# Designing a minibinder against a PaaI family thioesterase

A binder at this site had to cover exposed aliphatic side chains while accommodating the acidic residues scattered among them. Burying hydrocarbon is generally favorable, but taking water away from a carboxylate is costly unless another polar group replaces it. The target was a PaaI family thioesterase from a Clostridiaceae bacterium, and the binder was a helical protein of 67 residues. Nothing here was measured, and every structure and outcome was a prediction.

Target sequence: MKKIKSSEYISVAEVSDELSIPVDQFSARFGIYVIEKGTDQSSVGLEIKSDYKNPLGAVHGGLITTLIDMAAGVAANSEGDVATTLNMTTHFIKAATESKILEATATVMHSGRTTSVYNVTVTDERDRLIAGATVTYFKFGRKWSDQVVTDS

Starting binder: SEEEEVADIIFAFLRLAHRFQVKGEEVDEEALDELLEEFEKRVKDPKLIEKFKRLVNRLKKLIRAAE

Folding the sequences together gives this model.
């Protein structure tokens, strides 16, 4: 099967611009998009642009942690609980110097009444492991359906 | 709301594009047709419908070229 060159990909940025959609501005500005949404596992993608890189040519670690937080957040939010990030521990494994797309996959380690814990792995389009993380969320004990809040 | 439903359709399109373009997974063109139909039901602006249709057709072309 013939592989598609990344230069031919349909990008999140061009879809957002073309359709003028009021999607989450933070995600749209960085080109972050949801790939899979579920309670046990969620994943998000990040399209790499040249201005996301530090002077050494690697994707900024802060942007990688943002991707990690969003992956875990999609999973945590899928049950409708109002929650916030309590703790995140990230291990950067490999510099993302030639990666075109990063994917963060969050899997549930624990989901209780007051806390949820997720394991998150970040891989690129060549299945290289870029980072691993553990994310803990605190649940406020309320549902989004009980309040008027902005969707995350 | 209609805006949230339209956003959901576009994110579903982006998800299918990612699965095909990056993961190398097969994507059913009928799923793309269904997204376009759902988009057309909710969106009134004909210019916006044409823009989404072009994106759908572009992804279909990429799928066919990879076969």
């Amino acid at each position: 099967m013939k592989k598609i060159k990344s230069s031919e990909y349909i990008s999140v940025a061009e879809v957002s611009d073309e359709l003028s959609i009021p999607v989450d501005q933070f995600s749209a500005r960085f080109g972050i998009y949801v790939i899979e949404k579920g309670t046990d596992q969620s994943s998000v993608g990040l399209e790499i642009k040249s201005d996301y890189k530090n002077p050494l040519g690697a994707v900024h670690g802060g942007l990688i942690t943002t991707l990690i937080d969003m992956a875990a957040g999609v999973a945590a939010n899928s049950e409708g609980d109002v929650a916030t990030t309590l703790n995140m521990t990230t291990h950067f494994i490999k510099a993302a110097t030639e990666s075109k797309i990063l994917e963060a996959t969050a899997t549930v380690m624990h989901s209780g009444r007051t806390t949820s814990v997720y394991n998150v792995t970040v891989t690129d389009e060549r299945d290289r492991l870029i980072a691993g993380a553990t994310v803990t969320y605190f649940k406020f004990g309320r549902k989004w359906s009980d309040q008027v809040v902005t969707d995350s | 709301s209609e805006e949230e439903e339209v956003a959901d359709i576009i994110f579903a399109f982006l998800r299918l594009a990612h699965r095909f373009q990056v993961k190398g997974e097969e994507v059913d063109e009928e799923a793309l047709d269904e997204l376009l139909e759902e988009f057309e039901k909710r969106v009134k602006d004909p210019k916006l419908i044409e823009k989404f249709k072009r994106l759908v057709n572009r992804l279909k072309k990429l799928i066919r070229a990879a076969e």

A script chose the changes, all of them in the binder. Each mutant was built on and compared with the best design so far, called the reference.

## The first and third helices

The starting design had no reliably predicted pose, so its residues had no assignable contacts. The first mutant combined Val22Thr in the first helix with Phe52Tyr and Ala66Val in the third. Together they were predicted to diminish binding. The pose remained uncertain, leaving no contacts to explain the result.

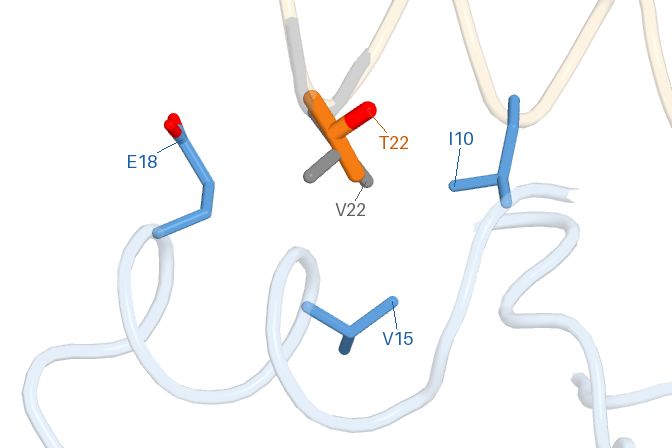
Val22Thr near target Ile10, Val15 and Glu18, with the old binder overlaid on the new pose (old side chain gray, new one orange, target residues blue). Dashes in these pictures mark polar contacts in a single prediction; some don't hold up in repeat predictions, and the text doesn't count them.

Again from the starting design, Ala17Leu and Lys23Arg in the first helix were paired with Leu55Asn in the third. This mutant was predicted to boost binding greatly and became the reference. A defined pose emerged: Leu17 rested on target Ile10 and Val12, Arg23 formed a salt bridge with target Glu103, and Asn55 lay against target Val15 while hydrogen bonding to Glu18. Each side chain plausibly suited its neighbors, but this comparison could not divide the credit.

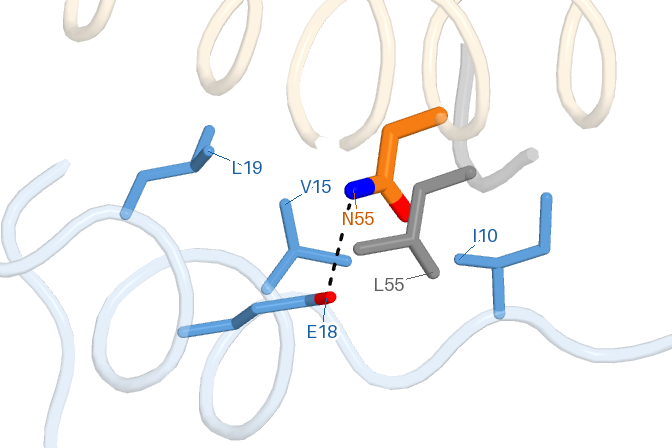
Leu55Asn with target Ile10, Val15, Glu18 and Leu19.

## Positions facing target Ile10, Val15 and Glu18

Asn55Phe put an aromatic ring in place of the amide that touched target Val15 and Glu18. It was predicted to be strongly deleterious, and the binder could no longer be placed with confidence. The ring was probably too bulky and offered the carboxylate no hydrogen bond.

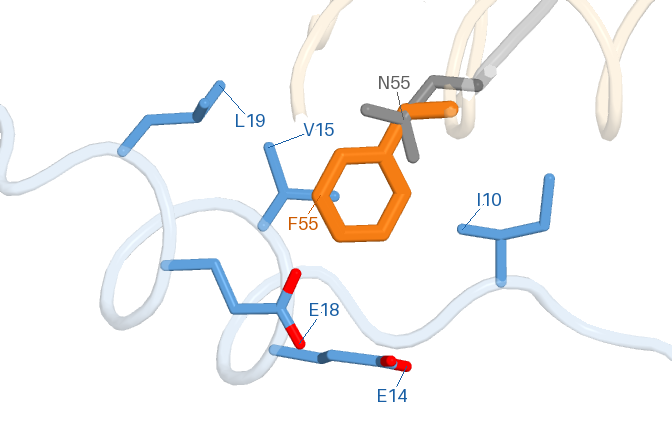
Asn55Phe with target Ile10, Glu14, Val15, Glu18 and Leu19.

Leu59Ala shortened a third-helix residue that only grazed target Ile10. The prediction was for diminished binding. Alanine still brushed Ile10, and binder Arg23 gained polar contacts with target Glu36 and Ser43, but binder Phe11 lost target Val34 and Lys37, and binder Leu14 lost target Ser16. These distant shifts suggested that Leu59 helped hold the binder's helices in position.

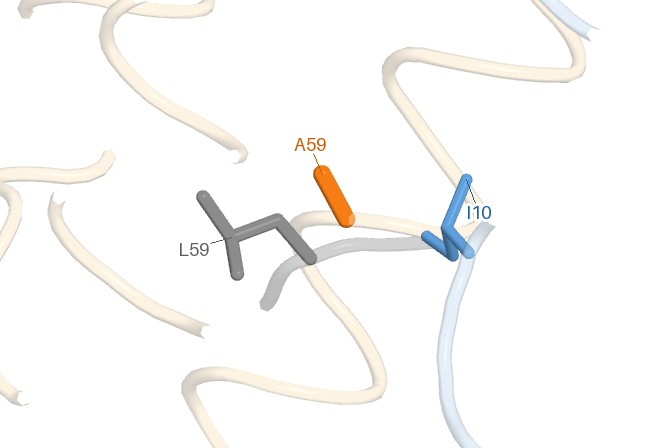
Leu59Ala beside target Ile10.

## The loop after the first helix

Gly24Ala added a methyl group to a loop residue in marginal contact with target Met1. Binding was predicted to diminish sharply, and no dependable pose remained. Glycine may have allowed a backbone turn that alanine could not easily adopt.

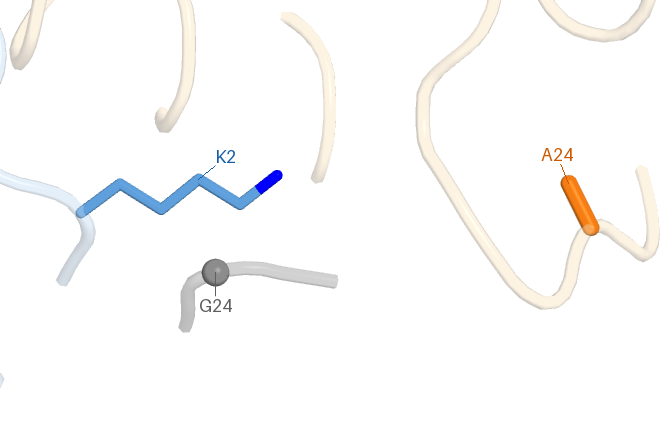
Gly24Ala near target Lys2, with the mutant overlaid on the earlier pose.

## The target's amino-terminal segment, from Glu8 to Ile21

Arg54His, Asn55Asp and Arg58Glu were made together in the third helix. Arg54 had formed a salt bridge with target Glu18, Asn55 had contacted that glutamate and Val15, and Arg58 had lain against target Ile10. The combination was predicted to be highly deleterious, and the pose became uncertain. Trading two arginines and an amide for histidine and two acids probably made this face too negative for Glu18, though no single change could be blamed.

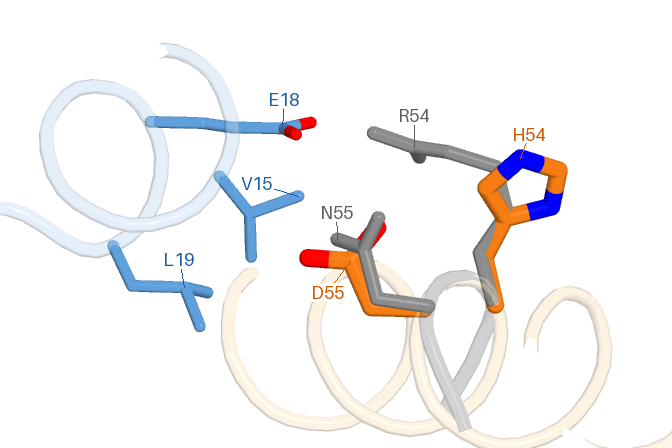
Asn55Asp and Arg54His with target Val15, Glu18 and Leu19, the mutant overlaid on the earlier pose.

Ala7Val enlarged a first-helix residue that just reached target Ile21. This was predicted to diminish binding. Valine made the same faint contact, while binder Gln21 lost its packing against target Ile4. The contacts explained little, although valine's branching near the backbone generally suits helices poorly.

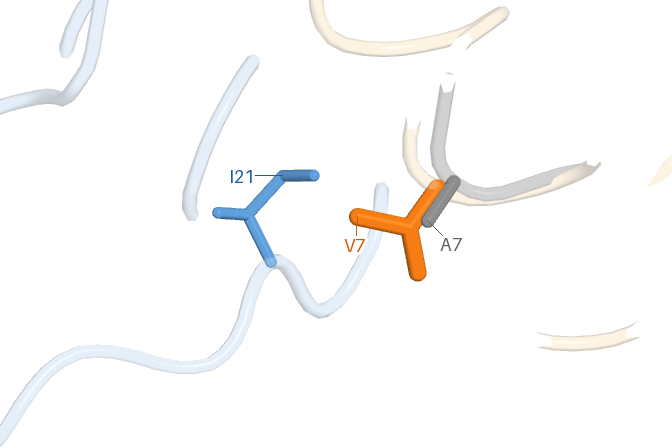
Ala7Val beside target Ile21.

Another mutant combined Ile10Val, Phe52Asn and Leu62Phe. Binder Ile10 had contacted target Leu19 and Ile21, Phe52 had shared Leu19, and Leu62 had touched target Glu8 and Ile10. A large deleterious effect was predicted, with no trustworthy pose. Reduced cover over Leu19 and added bulk at position 62 were both possible causes.

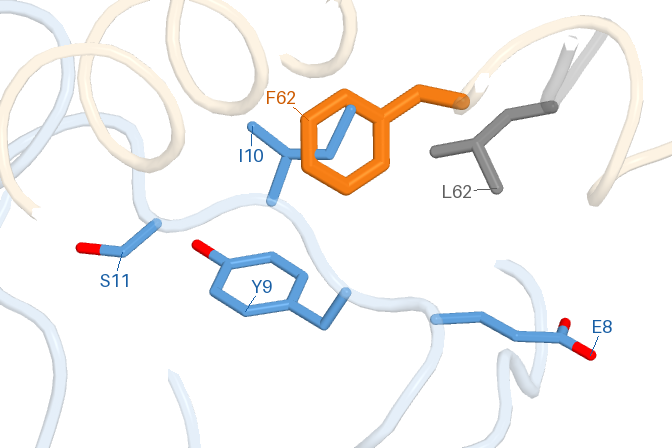
Leu62Phe with target Glu8, Tyr9, Ile10 and Ser11, the mutant overlaid on the earlier pose.

Arg58Pro replaced the arginine lying along target Ile10 and was predicted to diminish binding severely. Proline scarcely reached Ile10, and binder Phe11 lost target Lys37. Besides being short, proline lacks a backbone NH and probably distorted the third helix.

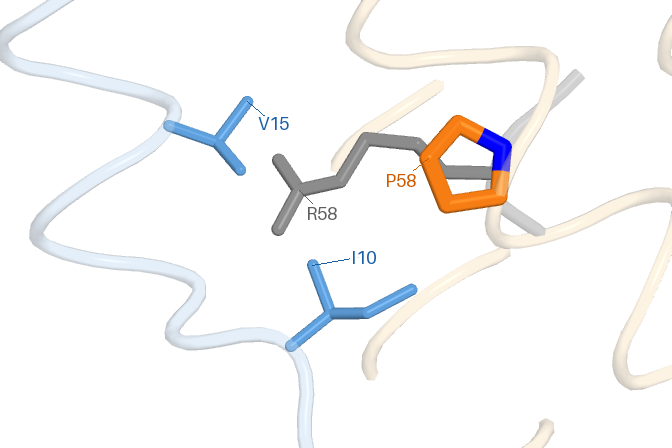
Arg58Pro with target Ile10 and Val15.

Asn55Glu exchanged the amide touching target Val15 and Glu18 for a longer, acidic side chain. It was predicted to be neutral, and the reference kept asparagine. Glutamate still covered Val15 but brought a like charge close to Glu18, while binder His18 and Gln21 lost packing against target Glu103 and Ile4, respectively. The hydrogen bond was apparently dispensable, perhaps because a flexible polar side chain left Glu18 access to water.

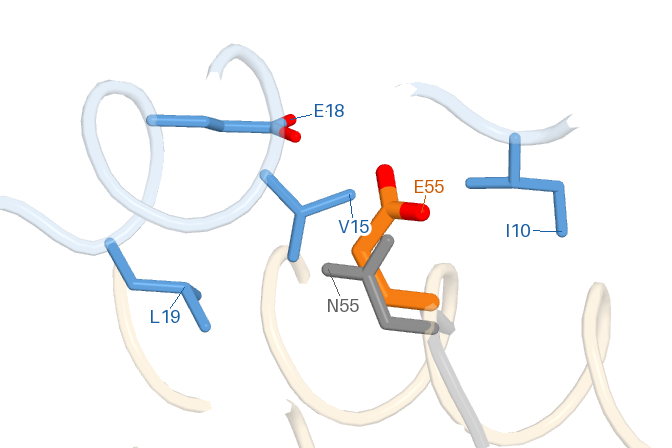
Asn55Glu with target Ile10, Val15, Glu18 and Leu19.

## The end of the first helix and the target's strands

Val22Gln placed a flexible amide where valine had contacted target Ile101 and Glu125. The change was predicted to be strongly deleterious. Glutamine packed against target Tyr9 and Ile101 and hydrogen bonded to Tyr9, but it gave up Glu125, and binder His18 lost packing against target Glu103. The new bond may not have repaid the cost of ordering and partly burying the amide.

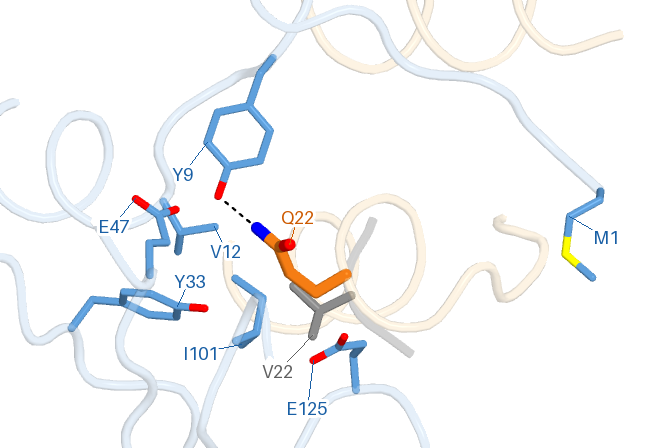
Val22Gln with target Met1, Tyr9, Val12, Tyr33, Glu47, Ile101 and Glu125.

Next door, Arg23Leu removed the charge that paired with target Glu103, and binding was predicted to diminish. Leucine hardly met the glutamate, and binder His18 and Gln21 again lost packing against target Glu103 and Ile4. This acidic patch seemed to need a long, positive partner.

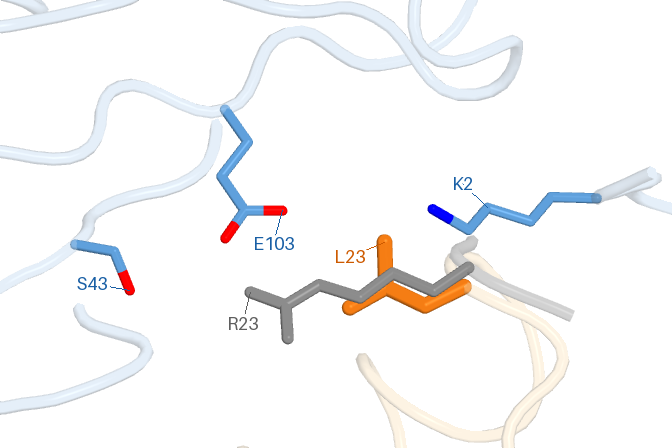
Arg23Leu with target Lys2, Ser43 and Glu103.

Val22Tyr put a phenol ring in place of the valine touching target Ile101 and Glu125. It was predicted to be highly beneficial, and this mutant became the reference. Tyrosine packed against target Tyr9, Glu47 and Ile101 and hydrogen bonded to Glu47. Binder Gln21 gained a backbone hydrogen bond with target Tyr9, and binder Arg23 bonded to target Thr123 and the backbone of Asp124, although binder His18 and Gln21 lost the same packing as before. A rigid ring with a polar tip probably filled this mixed surface better than valine or glutamine.

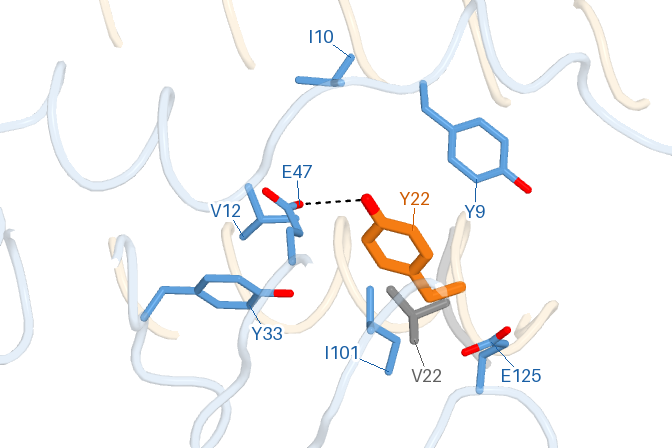
Val22Tyr with target Tyr9, Ile10, Val12, Tyr33, Glu47, Ile101 and Glu125.

## Along the first helix

Ala7Leu lengthened the residue that now skimmed target Ile21 and Pro22. The mutant was predicted to boost binding and took over as the reference. Leucine only brushed target Ser20, binder Ile10 and Phe11 both lost target Ile21, and Phe11 also lost target Lys37. The contacts did not explain the gain, though leucine generally fits a helix better than the valine tried earlier.

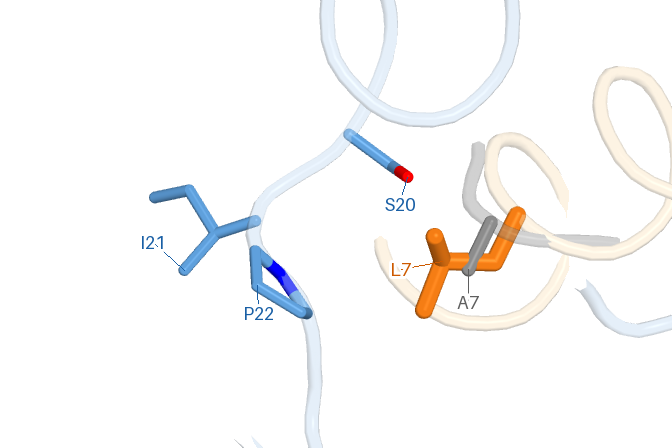
Ala7Leu with target Ser20, Ile21 and Pro22.

Tyr22Val removed the ring that contacted target Tyr9, Glu47 and Ile101. A steep fall in binding was predicted. Valine returned to target Ile101 and Glu125, and binder Arg15 and Arg23 lost hydrogen bonds to the backbone of target Ile35 and Asp124, respectively. Some packing returned around target Ile21 and Pro22, but it evidently could not replace the tyrosine.

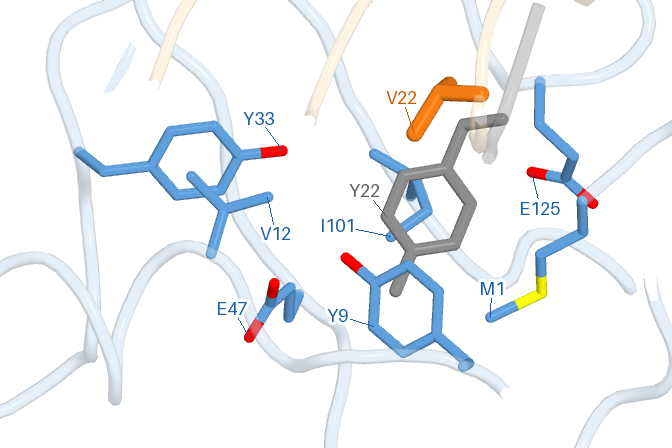
Tyr22Val with target Met1, Tyr9, Val12, Tyr33, Glu47, Ile101 and Glu125.

Leu17Ala trimmed the side chain resting on target Ile10 and Val12, and was predicted to be very deleterious. Alanine kept only a trace of contact with Val12, and new packing elsewhere against target Ile21 and Ile10 did not compensate. Tested alone, Leu17 thus appeared to be a major hydrophobic anchor.

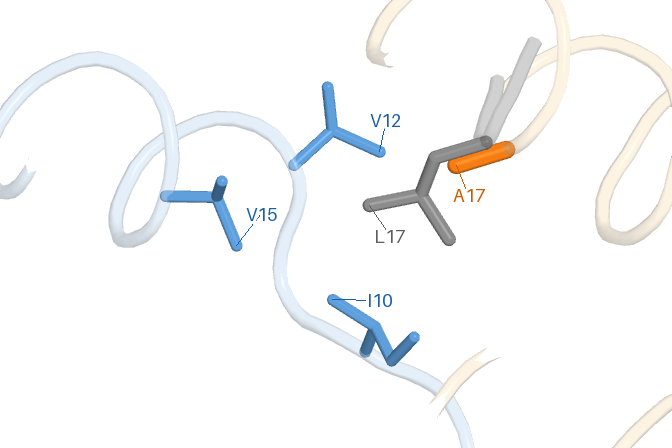
Leu17Ala with target Ile10, Val12 and Val15.

## The third helix against target Ile4 to Leu19

Leu62Phe, this time by itself, enlarged a residue touching target Ile4, Glu8 and Ile10. It was predicted to diminish binding greatly. The ring kept those neighbors and added target Tyr9, while binder Ile10 and Phe11 regained target Ile21. The contacts showed no clear cause, but the ring may have fitted this space less comfortably than leucine.

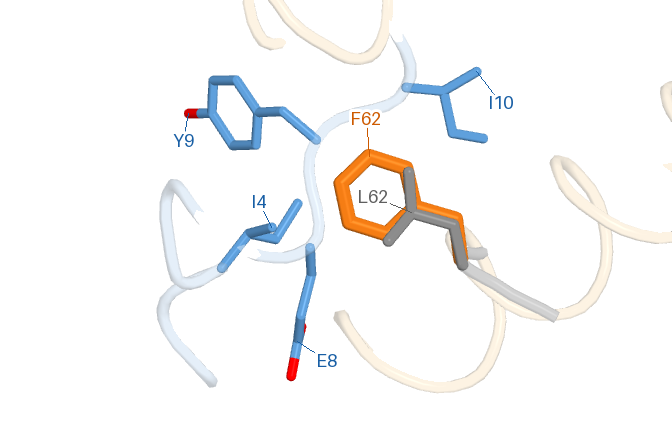
Leu62Phe with target Ile4, Glu8, Tyr9 and Ile10.

Asn55Leu restored the starting residue where the amide met target Val15 and Glu18. The predicted effect was large and deleterious. Leucine covered target Val15 and Leu19 but could not hydrogen bond to Glu18. Binder Arg15, His18 and Tyr22 also lost interactions with target Ile35, Tyr33 and Glu47, respectively. With phenylalanine disfavored and glutamate tolerated, polarity seemed to matter here more than any particular bond.

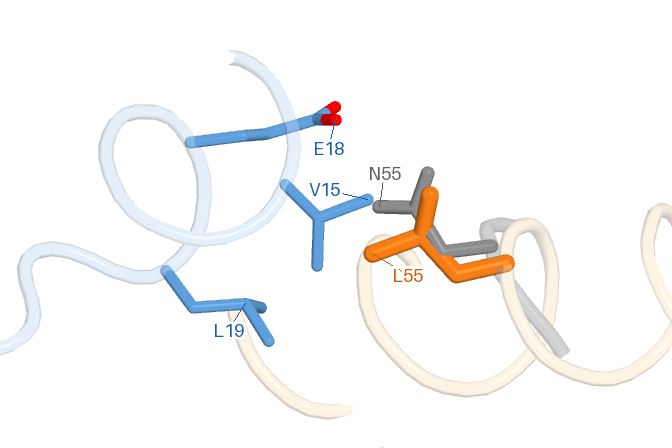
Asn55Leu with target Val15, Glu18 and Leu19.

## The middle of the first helix

Phe11Gln, Leu14Ile and Leu17Met were introduced together. Phe11 had contacted target Val34, Leu14 had covered target Val12, Val15 and Ser16, and Leu17 had rested on target Ile10 and Val12. The set was predicted to diminish binding. Gln11 still touched Val34 and hydrogen bonded to the backbone of target Val34 and Ile35, and Met17 added target Val15, but Ile14 lost Val12. Binder Phe13, Arg15 and Leu48 also lost interactions with target Val15, Ile35 and Leu19, respectively. Disturbed packing may have outweighed the new bonds, though the changes could not be separated.

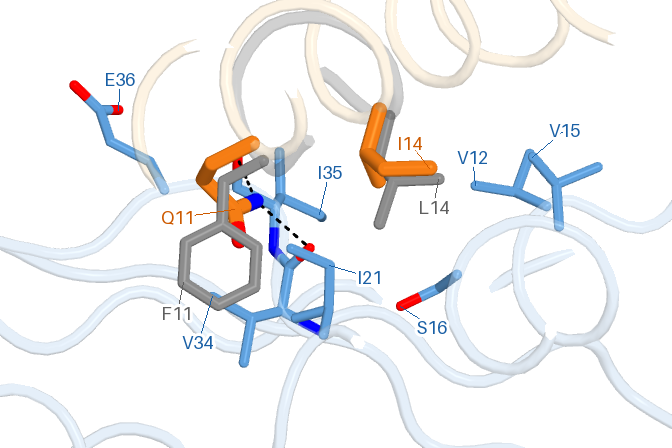
Leu14Ile and Phe11Gln with target Val12, Val15, Ser16, Ile21, Val34, Ile35 and Glu36.

## What the predictions favor at this site

The best design carried Ala7Leu, Ala17Leu, Val22Tyr, Lys23Arg and Leu55Asn. It had a confidently modelled interface and was predicted to bind far better than the start.

Final binder: SEEEEVLDIIFAFLRLLHRFQYRGEEVDEEALDELLEEFEKRVKDPKLIEKFKRNVNRLKKLIRAAE

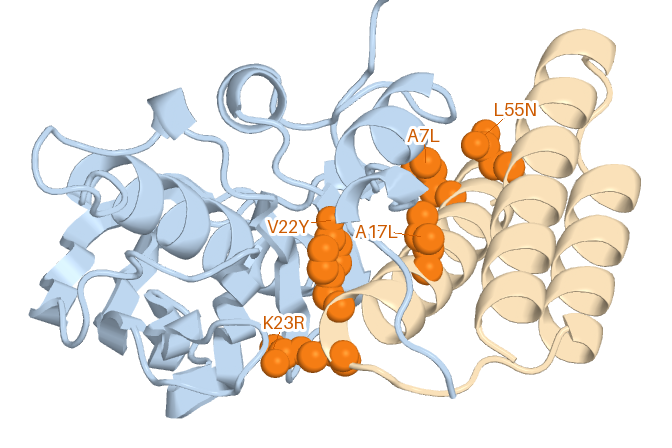
The whole final complex, with the target pale blue, the binder pale orange and side chains differing from the start as orange spheres.

The predictions favored a hydrophobic center bordered by polar partners for the target's acids. Binder Leu17 over target Ile10 and Val12 was the best-supported aliphatic anchor, with Leu62 nearby. Binder Ile10, Phe13, Leu14, Leu48 and Phe52 extended the cover across target Val12, Val15 and Leu19, though none was tested alone.

Among the binder's polar positions, the predictions favored tyrosine at 22, spanning target Tyr9 and Ile101 and reaching Glu47. They favored arginine at 23, which in the final model paired with target Glu103 and Asp127, and a polar residue at 55, beside the salt bridge from binder Arg54 to target Glu18. Gly24, Leu59 and Leu7 were preferred despite little direct contact, possibly for structural reasons.

The binder changes to avoid, by these predictions, were hydrophobic residues at 23 or 55, alanine at 17, 24 or 59, valine at 7, valine or glutamine at 22, proline at 58, phenylalanine at 62, and a cluster of acids facing target Glu18.